Minibinder edits against the bacterial molybdopterin synthase sulfur carrier subunit

A leucine in the C-terminal tail, just ahead of the closing alanine and two glycines, marks this site on the target, the bacterial molybdopterin synthase sulfur carrier subunit. The first helix of an 85-residue minibinder lies across the tail and neighboring strands. All structures and changes in binding here come from prediction, not measurement.

Target: MTASRQVPVAAGTSITVRFRFFARYAELLGKNESSVTLKAPATVADAVRALRERVPGAQALPEHPLVALNREHVLYDRPVSDGDELALLPPLAGG

Starting design: GRISKRNRDRRLIELYYALHDDADIEELIRAMSRFKDAVRAAVEAGGGSYSEAAFERYIKRTLSRMIAGSPLSRSKKRRLRAVLR

The predicted pose of the binder on its target:
């Protein structure tokens, strides 16, 4: 019997999150993608923090950009898994 | 408010992906239309003093910037800009 949820990654396991950058964030970083490796368990917040600490130029990004996990809008407490794609998007002006 | 802002952000995400994944022109037009509708709904739900004329100027400017900053071909960008009028 297979549960409808992803199989959890064992604690302490190394997972890779693939970042995708759009618009001004891609221009700012000079690239459309990057990756970070984290220890499970980890959240979107952990992944963004790792990006800002490790990827050159990423500290210029806002602290809390709009995020999409596998194309889904999510909050920063959402867990991440190995191979996940995390897109960072500029928010709309005025909001 | 929160529901309409979440939907606006969802449609924004969809539009960015469509622009950067070089979606078909018809899909791009639909994504732009859905995004425009979602922004209007969020503005209306927020109350405030937005007029339809001010909204139209804002959304045209916003979509134009997103198209210009995308990796789409010049031909496809020209076609999308024509849709904005």
């Amino acid at each position: 019997m297979t549960a409808s949820r992803q199989v959890p990654v064992a604690a302490g396991t190394s997972i890779t999150v693939r970042f995708r950058f759009f618009a001004r964030y891609a221009e700012l970083l000079g690239k459309n993608e990057s990756s970070v490796t984290l220890k499970a368990p980890a959240t979107v917040a952990d992944a963004v923090r790792a990006l800002r600490e490790r990827v050159p130029g990423a500290q210029a990004l806002p602290e809390h950009p709009l995020v999409a996990l596998n194309r889904e809008h999510v909050l920063y407490d959402r867990p991440v898994s190995d191979g996940d794609e995390l897109a960072l998007l500029p928010p709309l002006a005025g909001g | 408010g929160r529901i309409s802002k979440r939907n606006r952000d969802r449609r924004l995400i969809e539009l960015y992906y469509a622009l950067h994944d070089d979606a078909d022109i018809e899909e791009l037009i639909r994504a732009m239309s859905r995004f425009k509708d979602a922004v209007r709904a969020a503005v209306e739900a927020g109350g405030g003093s937005y007029s339809e004329a001010a909204f139209e100027r804002y959304i045209k400017r916003t979509l134009s910037r997103m198209i210009a900053g995308s990796p789409l071909s010049r031909s496809k960008k020209r076609r999308l800009r024509a849709v904005l009028r």

Edited positions always belong to the binder, and the residues they contact belong to the target. The starting design serves as the current lead until a variant improves on it.

The first variant is D9Y+Y17D+Y58L. D9 rests against target L66 and H73, and Y58 hydrogen-bonds to the A93 backbone. Y17 sits among target R20, F22, R71 and A87 and hydrogen-bonds to E85. Predicted binding is far weaker, and no reliable pose emerges. Placing an acid beside E85 may contribute, but the edits cannot be separated.

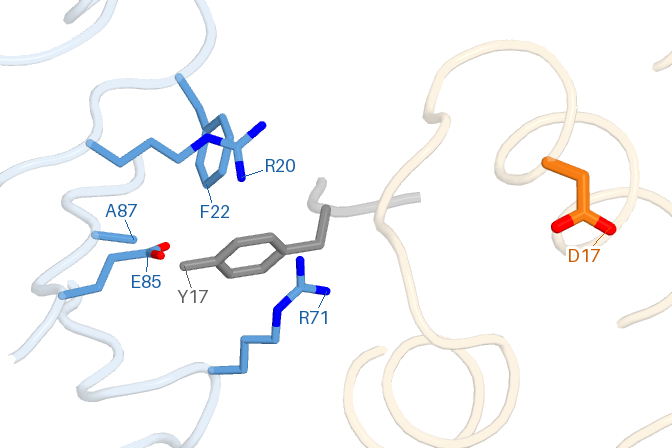
Y17D overlaid on the earlier pose near target F22, R71 and E85, with the old side chain gray, the new orange and target residues blue. Here and below, any dashes link polar atoms that lie close in one sampled model; the description keeps to bonds found in a majority of the models.

In D9N+I13V, both old residues touch target H73, with D9 also meeting L66 and I13 meeting A68 and L89. The pair is predicted to be helpful and is carried forward. N9 keeps its partners while V13 loses L89, so the contacts do not explain the gain.

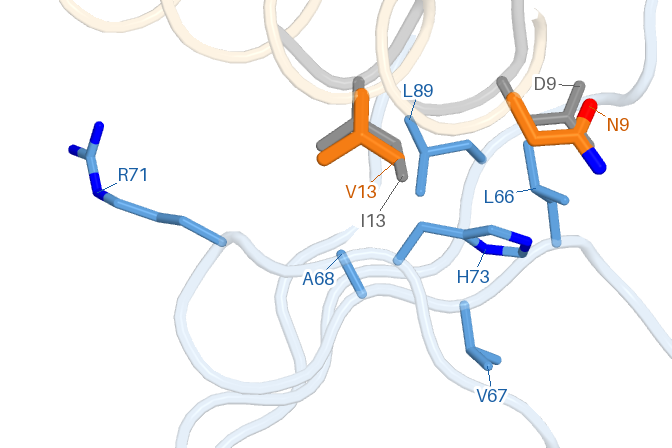
D9N+I13V beside target L66, A68, H73 and L89.

R8F+R10T replaces two first-helix arginines: R8 lies against target L92, the tail leucine, and R10 grazes H73. Predicted binding is weaker. The new residues keep those contacts and binder M66 reaches L92, but binder Y58 loses its bond to A93, perhaps reflecting a less favorable seating of the tail.

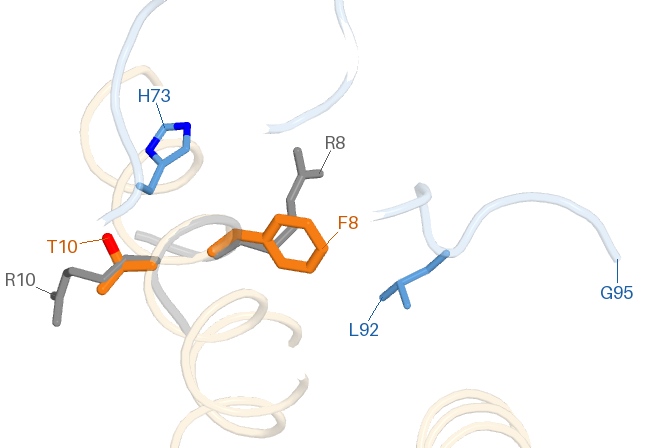
R8F+R10T with target H73, L92 and G95.

F35L+T62K+G69E alters the second and third helices, where F35 contacts target L92, T62 brushes it and G69 has no lasting partner. Predicted binding is stronger, making this the current lead. L35 leaves the interface, K62 lies along L92 and bonds to its backbone, and E69 meets A23 and forms a salt bridge with R24. Binder L12 gains P91 and Y16 bonds to the P90 backbone, while R8 and Y58 lose their tail contacts. Lysine plausibly suits the tail by combining a greasy stem with a hydrogen-bond donor, though no edit is isolated.

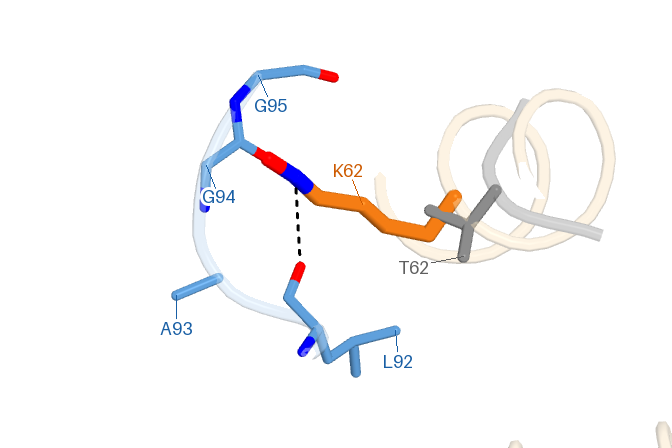
T62K beside target L92, A93, G94 and G95.

A31L+K62A changes a second-helix alanine outside the interface and the lysine holding target L92. It is predicted to be harmless but brings no gain, so the current lead stays. A62 still touches L92 without the backbone bond, suggesting that the bond is dispensable or offset by new contacts with target L75 and A93.

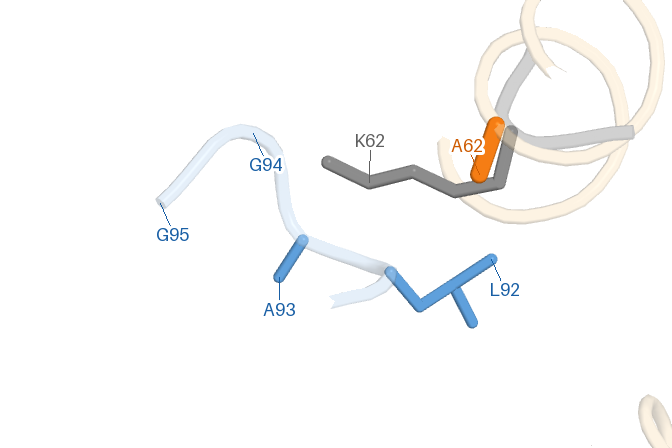
K62A next to target L92 and A93.

In L12I+E69V, the first-helix leucine touches target L66, P91 and L92, and the glutamate meets A23 and R24. Predicted binding is about the same, and neither edit is kept. I12 loses P91 and V69 only skims A23, so the R24 salt bridge appears optional.

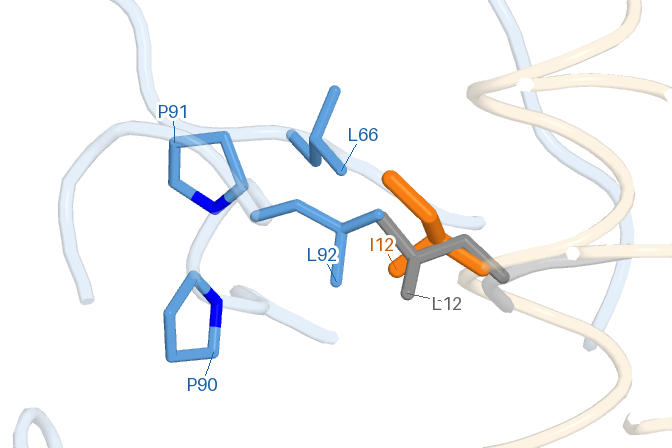
L12I among target L66, P90, P91 and L92.

L12I+R65Y repeats that leucine edit and replaces a third-helix arginine that bonds to the target G95 backbone but sits near the positive R24. This is predicted to be harmless, leaving the current lead in place. I12 again loses P91, and Y65 hardly reaches R24. Relief of charge repulsion may balance the lost bond.

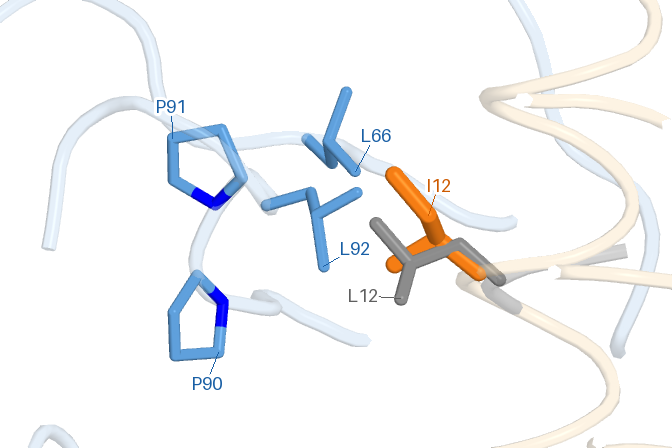
L12I with target L66, P91 and L92.

Y16L+E69S removes the glutamate facing target R24 and a first-helix tyrosine that covers F22, L89 and P90 and bonds to the P90 backbone. The result is predicted to be very harmful. L16 retains only L89, and S69 brushes A23 and E27. Since valine was tolerated at 69, the lost ring is the likelier cause.

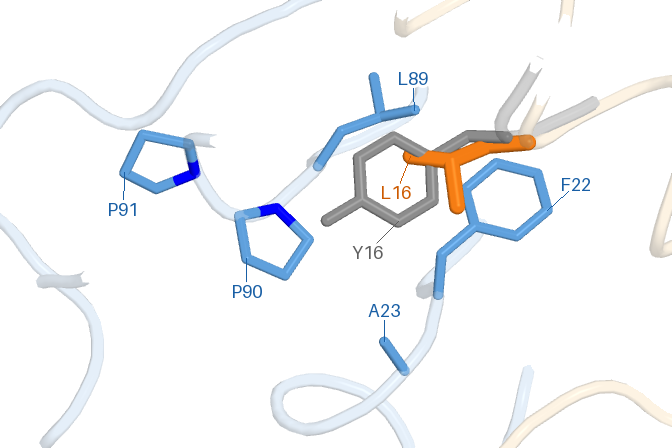
Y16L facing target F22, L89 and P90.

Y16T+R65K changes the same tyrosine and the arginine bonded to target G95. Predicted binding holds roughly level, and the current lead is retained. T16 touches F22 and L89, while K65 stays near R24 without the G95 bond. Position 16 evidently can do without a ring, possibly provided it still reaches F22.

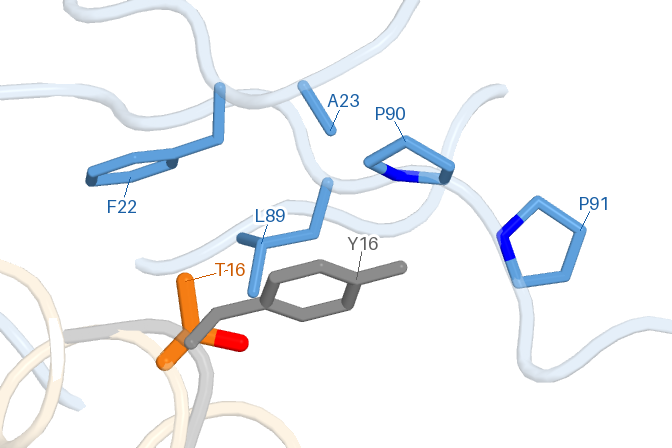
Y16T facing target F22, L89 and P90.

In Y17Q+R61T+K62R, Y17 starts among target F22, R71 and A87, bonded to E85; R61 has no stable partner, and K62 holds L92. Predicted binding is much weaker. Q17 only grazes R20, F22 and R71, and R62 touches L92 without the bond. Alanine at 62 lost that bond harmlessly, which points toward the vacated tyrosine site.

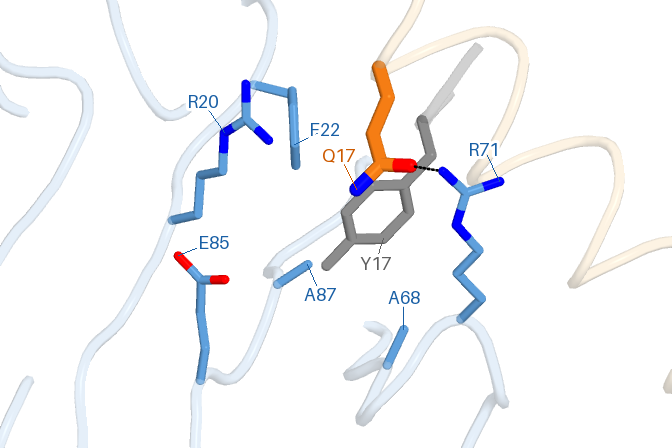
Y17Q near target R20, F22, R71 and E85.

Y17A+R65Y replaces the residues bonded to target E85 and G95. It is predicted to be very harmful, and the binder cannot be placed with confidence. R65Y was tolerated earlier, so losing the ring and hydroxyl at 17 is probably responsible.

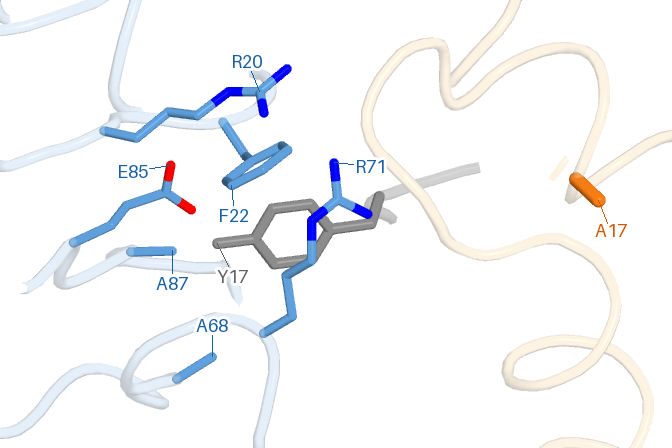
Y17A overlaid on the earlier pose near target F22, R71, E85 and A87.

N9D+E26P+K62T involves N9 against target L66 and H73, E26 outside the interface, and K62 on L92. With predicted binding about unchanged, the edits are not adopted. D9 keeps both partners and T62 skims L92, suggesting that neither asparagine at 9 nor lysine at 62 is essential.

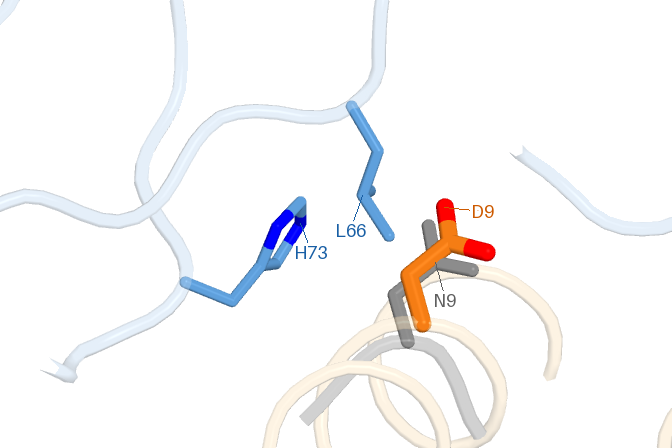
N9D beside target L66 and H73.

N9Y+H20I changes that same asparagine and a first-helix histidine that touches target F22 and bonds to the A23 backbone. Predicted binding is far weaker. Y9 still meets L66 and H73, while I20 keeps only F22. Excess bulk at 9 or a poorer fit at 20 could be the cause.

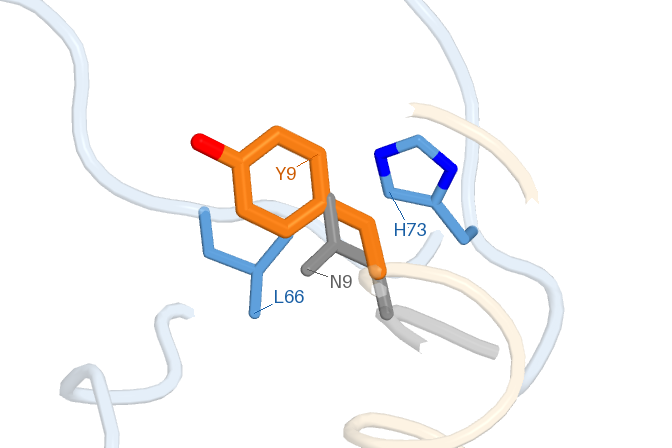
N9Y beside target L66 and H73.

H20F+Y50M replaces the histidine on target F22 and A23, along with a loop tyrosine lacking steady contact. The pair is predicted to be helpful and joins the current lead. F20 lies against both F22 and A23, although the bonds to A23 and P90 and the R24 salt bridge disappear. A nonpolar ring probably suits this hydrophobic patch, but an indirect effect of M50 is possible.

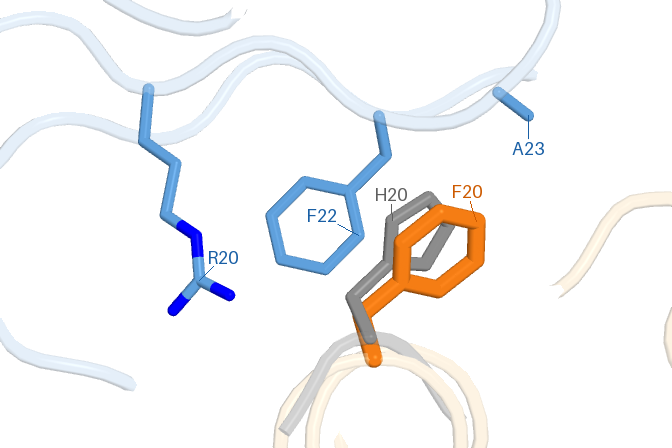
H20F with target R20, F22 and A23.

L12F+Y16N alters the leucine on target L66, P91 and L92 and the tyrosine on F22, L89 and P90. Predicted binding is much weaker, with no dependable pose. Crowding at 12, a polar amide against nonpolar residues at 16, or both may explain it.

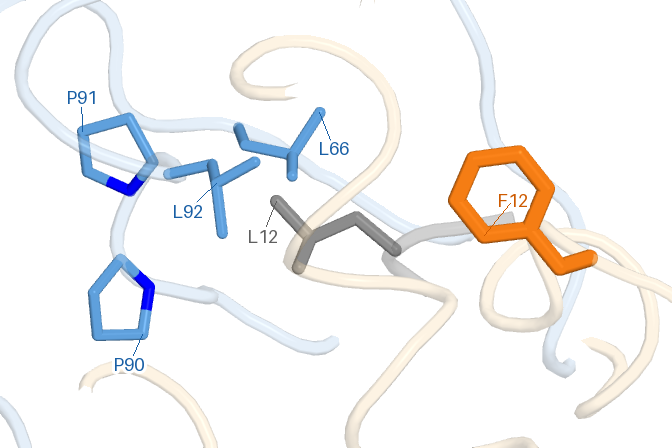
L12F overlaid on the earlier pose near target L66, P91 and L92.

In R6K+Y17M+F20L, R6 grazes target H73, Y17 contacts F22, R71, A87 and E85, and F20 covers F22 and A23. The combination is predicted to be very harmful. The binder shifts: K6 has no steady contact, M17 meets R71 and L89, L20 keeps only F22, and V13 leaves target A68. Removing two rings around F22 likely unseats the helix.

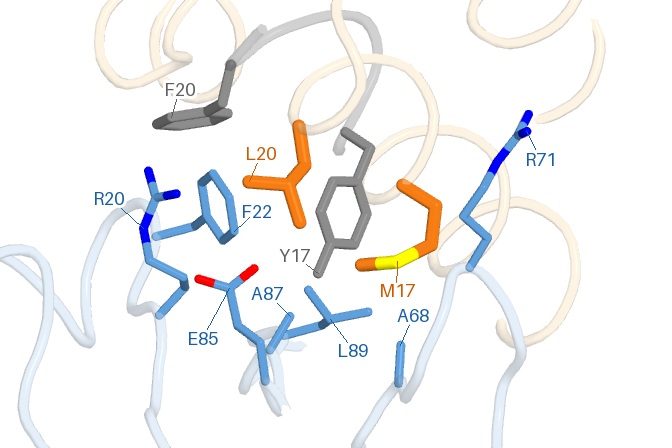
Y17M+F20L near target F22, R71, E85 and L89.

The best design carries D9N+I13V+H20F+F35L+Y50M+T62K+G69E. Its predicted binding is far stronger than the starting design's, and its interface is modelled with confidence.

Final design: GRISKRNRNRRLVELYYALFDDADIEELIRAMSRLKDAVRAAVEAGGGSMSEAAFERYIKRKLSRMIAESPLSRSKKRRLRAVLR

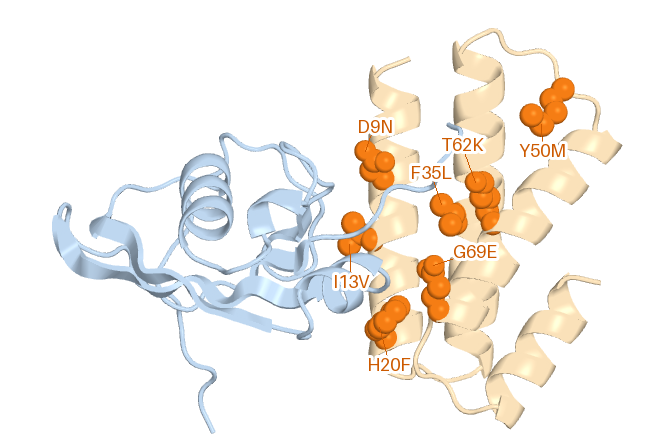
The final complex, with the target pale blue, the binder pale orange and side chains that differ from the start as orange spheres.

The predictions favor a first helix that surrounds target F22 with binder positions 16, 17 and 20. Tyrosine at 17 is the clearest preference, with its ring against F22, R71 and A87 and a hydrogen bond to E85; every variant replacing it fares far worse, though always alongside other edits. Phenylalanine is favored at 20, and tyrosine or threonine at 16. Toward target L66, A68 and H73, modest side chains fit: asparagine or aspartate at 9, leucine or isoleucine at 12, and valine at 13. Binder D21 pairs with target R20 and R71, but is never itself varied.

On the third helix, Y58 and K62 hold the target's tail, while positions 62, 65 and 69 tolerate several side chains. The predictions disfavor variants carrying large aromatics at 8, 9 or 12, leucine or asparagine at 16, or a branched aliphatic residue in place of the ring at 20.